# Editing a minibinder against an iridovirus RNA polymerase subunit

The target is putative DNA-directed RNA polymerase subunit 454R from Iridoviridae, or possibly one domain of it.

Target sequence: MFSKSYQITKEMYEARGWQIIKEDELTILAKVNSRENTNPEFAIAKFIKTTQEIKSPPLSQIIDFSSNEYVCVTIICDGSITTNVKKIEQTTKGKVEIFHNKDLQMNITKYHLQPLFNKLLDEEAKDFKKKYIKCKIENGKKIILQSFPSMSKSDPIARFFKYQSGDVIKITNKDGFVSYRIVK

Starting binder sequence: GREEALRRARREAAELRARFARLEAEYHEAYRRDPGGKARLKDLDDQLTEVAHRILKVYARIRELQ

In silico complex, binder last:
Amino acid sequence: MFSKSYQITKEMYEARGWQIIKEDELTILAKVNSRENTNPEFAIAKFIKTTQEIKSPPLSQIIDFSSNEYVCVTIICDGSITTNVKKIEQTTKGKVEIFHNKDLQMNITKYHLQPLFNKLLDEEAKDFKKKYIKCKIENGKKIILQSFPSMSKSDPIARFFKYQSGDVIKITNKDGFVSYRIVK
Amino acid sequence: GREEALRRARREAAELRARFARLEAEYHEAYRRDPGGKARLKDLDDQLTEVAHRILKVYARIRELQ
């Protein structure tokens, strides 16, 4: 049963700033860009039950939806995800993302102890890096003088928002304390 | 030119899709015959996954050519 992960996927798409435009029982279609002067871009989520015969996510559906002009294909499955299948996310440079149903049972951004996460806009991120990441040249190599905390692309928060390497994430805790992470 | 490259890429994708379908059929038959044959089923699953990766790369190339 995918009813909870279906709802969480809708919330995930909305948190990314995408607009849900069509919903079917096992499908969510969203518009990714909202700018008037750009060609429309779409994402699709598919919810796929495992059969007894093939326990990997249904590769045929991944192939089918990857032949279309979707900028993102989200697969939610209830079967095990092998390392080789997970590598499809890398092969498609993040166009395809694959979740297990159990990964989408809670909107992790709405847990009352969670901080607020905001991605800096490109110019903000560039200015932030210039101001706060200090370097010197030592033995012909660039040395970062101050280690900066990072967030992995595989972190559940990074996956939820679909953060990319190099993004600067502002974290606002419940007490108002602000910290930053760079996605790696 | 570009139109010729696009036709070749589409032909390659179709051939890989046909290969994927044959491997799927082979997997289902192997499973039906011996569901405990882990080595054979893993080998077929690895082949299916490899062909899927190739199809996805060809699809990316088709999008670049359009």

Every structure and every change in binding described here is a computed prediction, and none has been measured.

## T49I

T49I, in the binder's second helix, is predicted to be beneficial. Threonine and isoleucine both rest against target N84, so the gain probably comes from a larger, more hydrophobic side chain filling that spot beside target V85. This mutant becomes the parent, the design on which further edits are made.

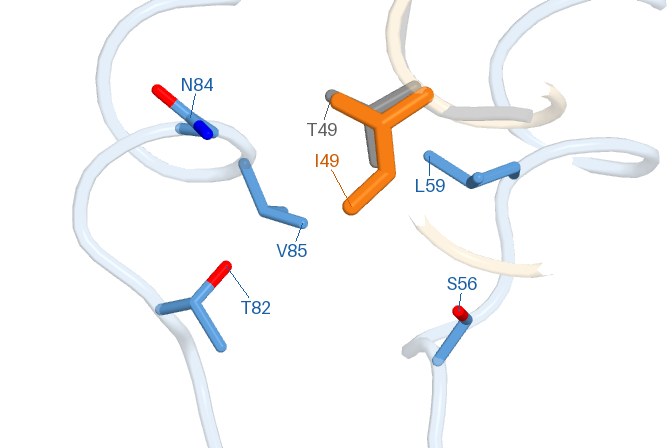
T49I, with the old side chain gray, the new one orange and target residues, including L59, N84 and V85, blue. Here and below, any dashes link polar atoms that lie close in one sampled model; some don't hold up in repeat predictions, and the text doesn't count them.

## R17Y

In the first helix, R17Y is predicted to be strongly deleterious. The arginine lies against target I63 and forms a salt bridge with target D64; with tyrosine, the binder cannot be placed reliably. Either the lost charge or the rigid, bulky ring could be responsible. The parent keeps R17.

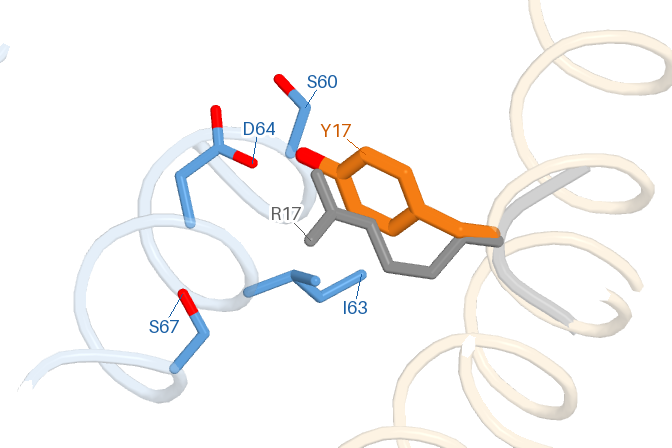
R17Y, overlaid on the parent's pose, near target S60, I63, D64 and S67.

## H53Y

The prediction for H53Y is strongly deleterious. From the second helix, histidine nestles against target K87 and I88 while hydrogen bonding to the target's N84 backbone and to T91. Tyrosine retains only packing against T91, presumably because its longer ring cannot put polar atoms where the imidazole does. H53 stays.

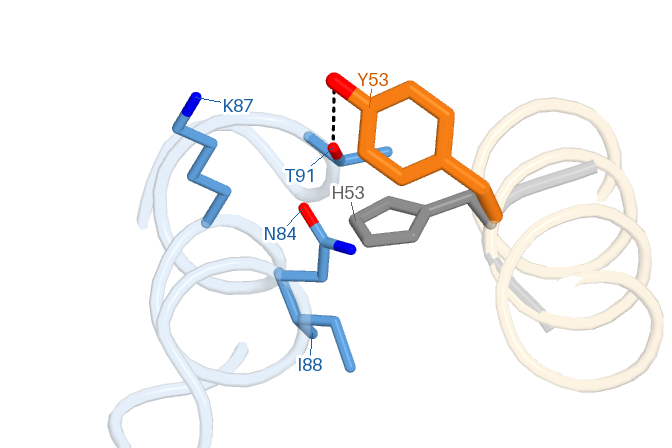
H53Y among target N84, K87, I88 and T91.

## D45N and K57R

Together, D45N and K57R in the second helix are predicted to be beneficial. The aspartate has no consistent partner, whereas asparagine grazes target S56; arginine leans on target T91 as lysine did. Elsewhere, binder Y31 picks up target Q52, and binder Y27 lets go of target I54. These small shifts do not show which edit helps, and both pass into the parent.

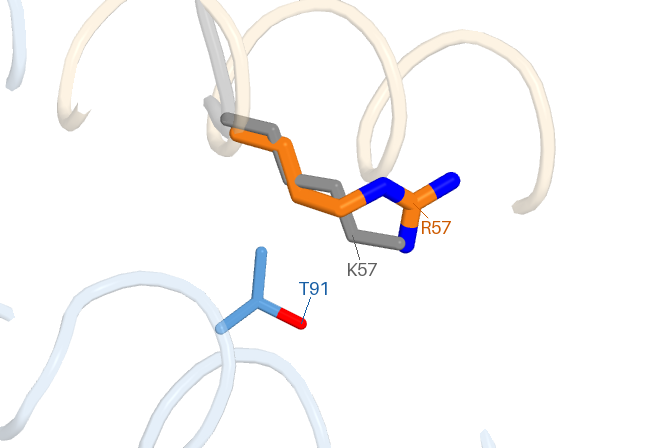
K57R beside target T91.

## N45D and L56K

This mutant pairs the reversion N45D with L56K and is predicted to be strongly deleterious. In the parent, L56 sits against target I88 and T92, while N45 only brushes target S56. The mutant has no dependable binding pose. Putting a charged lysine on a largely nonpolar patch is a plausible cause, although the reversion may contribute. Neither edit is kept.

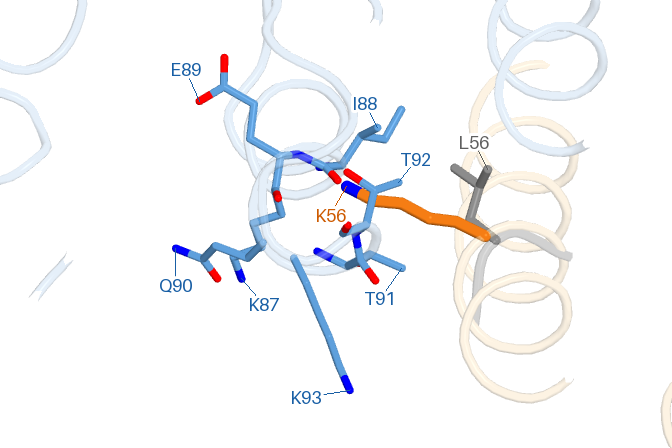
L56K, superimposed on the parent's pose, with target residues K87 through K93.

## H28Q and N45D

Combining H28Q with N45D is predicted to be strongly deleterious. H28, in the binder's first helix, hydrogen bonds to target E53, whereas glutamine merely skims target I54. The aspartate gains a hydrogen bond to target S56, but binder Y31 loses target Q52 and binder I49 loses target V85. The new bond apparently cannot offset these losses, though the two edits' effects cannot be separated. The parent is unchanged.

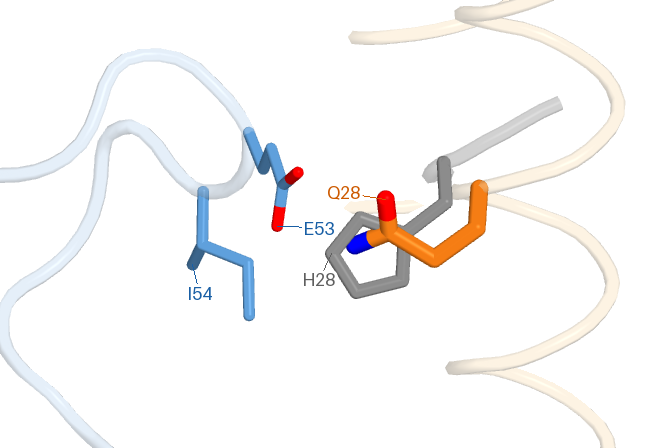
H28Q next to target E53 and I54.

## Y31G

Y31G is predicted to be highly deleterious. The tyrosine covers Q52 and E53 in a target loop, and glycine has no side chain to replace it. Binder Y27 and H28 also lose their hydrogen bonds to target E53, suggesting that the ring holds this stretch of the first helix against the loop. Glycine may loosen the helix itself as well. Y31 is retained.

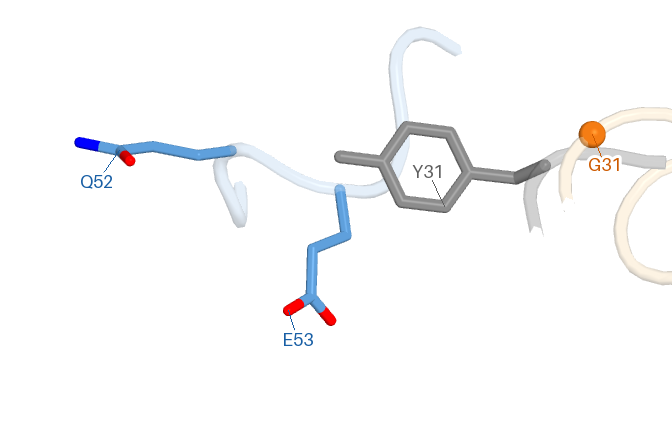
Y31G with target Q52 and E53.

## A60V

A60V, farther along the second helix, is predicted to be beneficial. Alanine makes no lasting contact, while valine reaches target T92 and K93. The added packing seems to outweigh a lost hydrogen bond from binder R63 to the backbone of target S66. V60 joins I49, N45 and R57 in the parent.

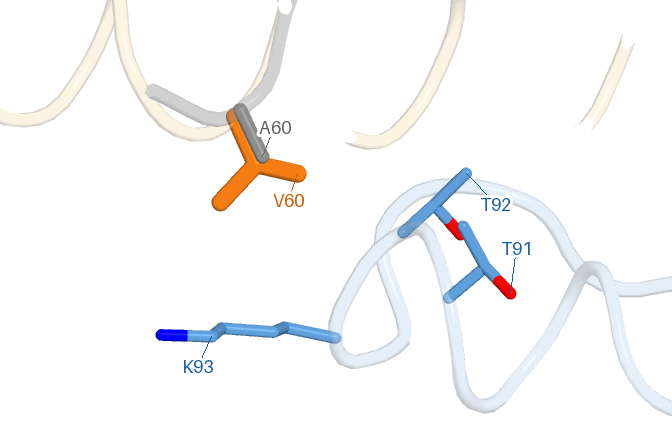
A60V near target T91, T92 and K93.

## H53T

For H53T, the predicted effect is strongly deleterious. Threonine touches target T91 but gives up histidine's hydrogen bonds and its packing against target K87 and I88; binder I49 also slips off target V85. Since both a larger and a smaller polar residue fare poorly, the site appears to favor histidine's particular geometry. The edit is dropped.

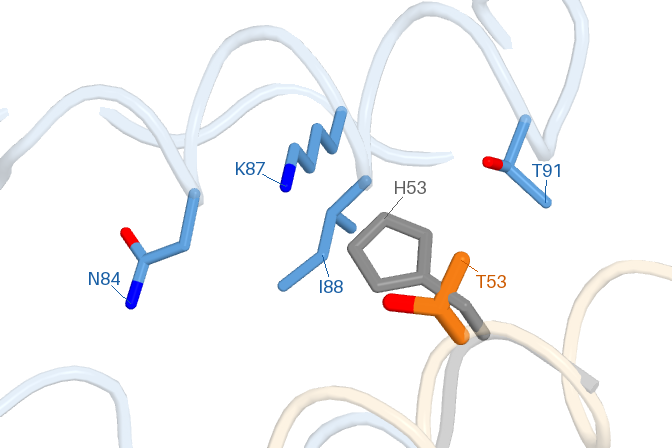
H53T with target N84, K87, I88 and T91.

## R17N

R17N is predicted to be neutral. Asparagine loses the salt bridge to target D64 and only just reaches target I63, so that bridge looks dispensable. The trouble with R17Y is therefore more likely the ring's bulk or shape than the missing charge. With no clear gain, the parent keeps arginine.

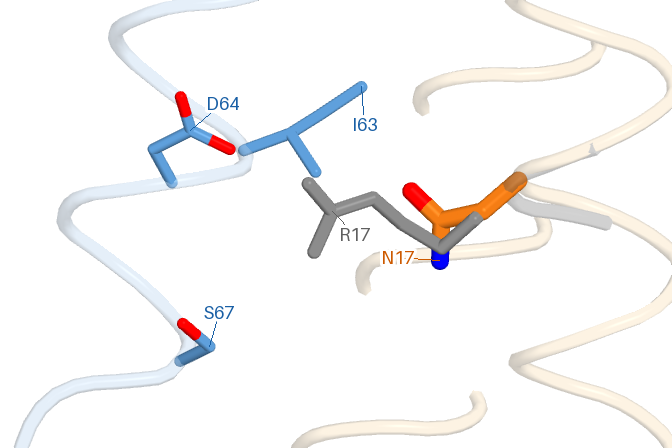
R17N near target I63, D64 and S67.

## V60P

The V60P mutant is predicted to be deleterious. Proline gives up valine's contact with target T92 and K93, and the salt bridge from binder E64 to target K93 disappears, although binder R63 regains its bond to the target's S66 backbone. Lacking a backbone NH, proline probably also distorts the helix. Valine remains.

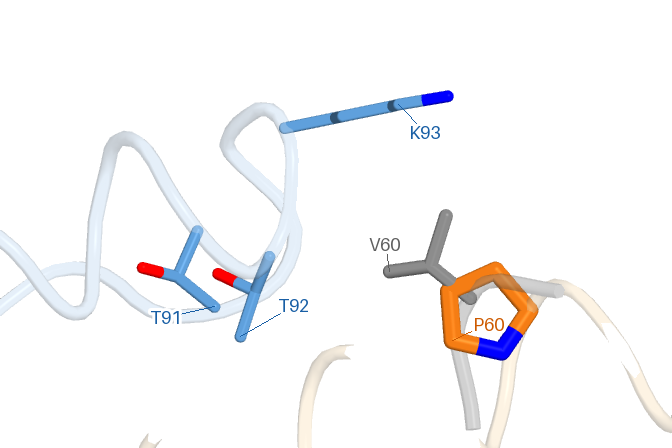
V60P beside target T91, T92 and K93.

## H28D and N45D

Made together, H28D and N45D are predicted to be deleterious. Binder D28 trades histidine's hold on target E53 for a salt bridge with target K55, while binder D45 meets target K55 and S56 and hydrogen bonds to the latter. Binder Y27 shifts from target E53 to K55, and binder K38 reaches target I54. The new contacts look reasonable and do not explain the decline, unless the arrangement around E53 is simply worth more. Both edits are discarded.

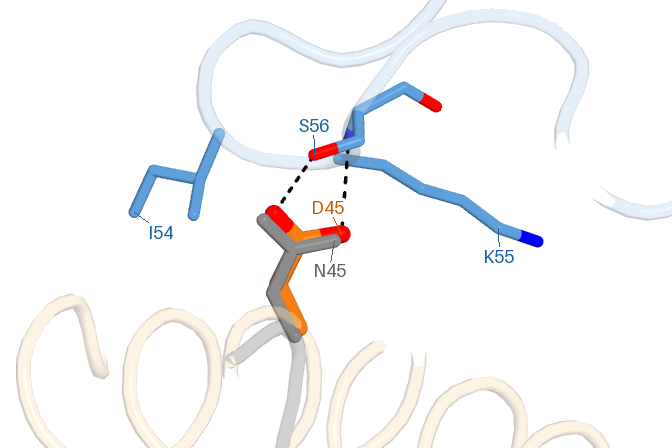
N45D with target I54, K55 and S56.

## N45S and L48K

The prediction for N45S with L48K is deleterious. Serine loses asparagine's slight contact with target S56. Leucine grazes target L59, and lysine only brushes that residue and target S56, bringing in a charge with no evident partner. Binder Y27 also disengages from target E53. Either edit could be responsible, and neither is carried forward.

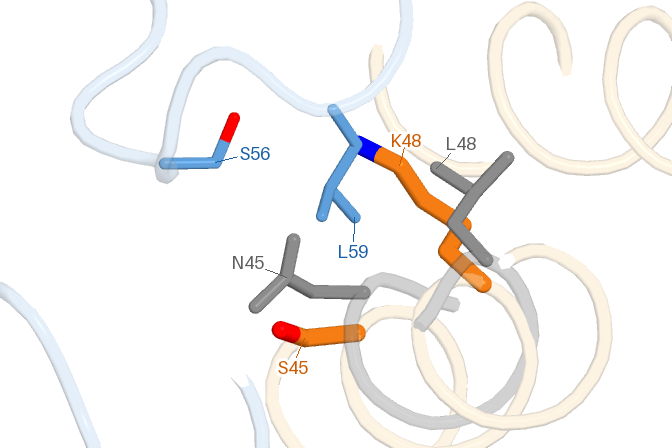
L48K and N45S near target S56 and L59.

## Y27R and Y59H

As a pair, Y27R and Y59H are predicted to be neutral. Arginine settles against target I54, giving up tyrosine's packing and backbone hydrogen bond at target E53. In the second helix, tyrosine spans target I63, S66 and S67; histidine keeps I63 and S67 and hydrogen bonds to S66. Both edits may be tolerated, or one may offset the other. The parent retains its tyrosines.

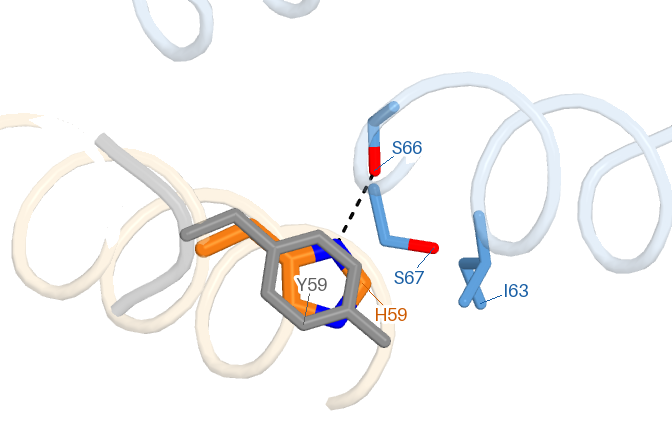
Y59H with target I63, S66 and S67.

## R63Q

Near the binder's C terminus, R63Q is predicted to be neutral. Arginine sits close to the like charge of target K95, while glutamine lightly touches target N68 and K95. Removing the apparent repulsion changes little, perhaps because these flexible side chains can avoid each other. R63 stays.

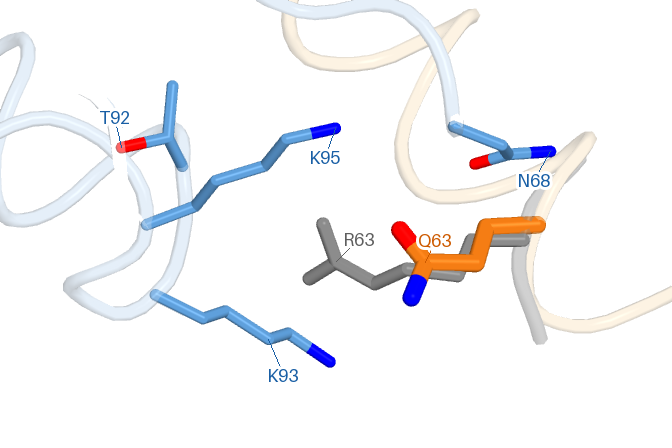
R63Q near target N68, T92, K93 and K95.

## The final design: D45N, T49I, K57R and A60V

The best design carries these four edits, all in the second helix. It is predicted to bind far better than the starting design, with a confidently modelled interface.

Final binder sequence: GREEALRRARREAAELRARFARLEAEYHEAYRRDPGGKARLKDLNDQLIEVAHRILRVYVRIRELQ

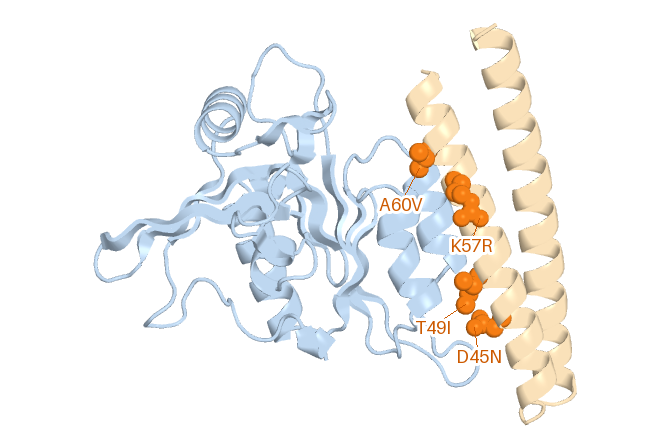
The final complex, with the target pale blue, the binder pale orange and the side chains changed by D45N, T49I, K57R and A60V as orange spheres.

## What this target wants

Along the target helix from N84 to T92, the predictions favor histidine at binder position 53 for its hydrogen bonds, flanked by hydrophobic I49, L56 and V60. Binder N45 and R57 are favored as a pair, and binder E64 adds a salt bridge to target K93.

At the target loop around E53, the preferred arrangement is an aromatic ring at binder position 31 and a hydrogen-bonding histidine at 28, supported by Y27. Binder F20, A52, I55 and Y59 surround target I63, although the first three are untested. Binder positions 17 and 63 accept neutral amides, and Y27R with Y59H is tolerated.

The predictions argue against tyrosine at binder position 17, tyrosine or threonine at 53, glycine at 31 and proline at 60. Lysine at 48 or 56 and replacements of H28 also look unfavorable, though each appears only alongside an edit at 45.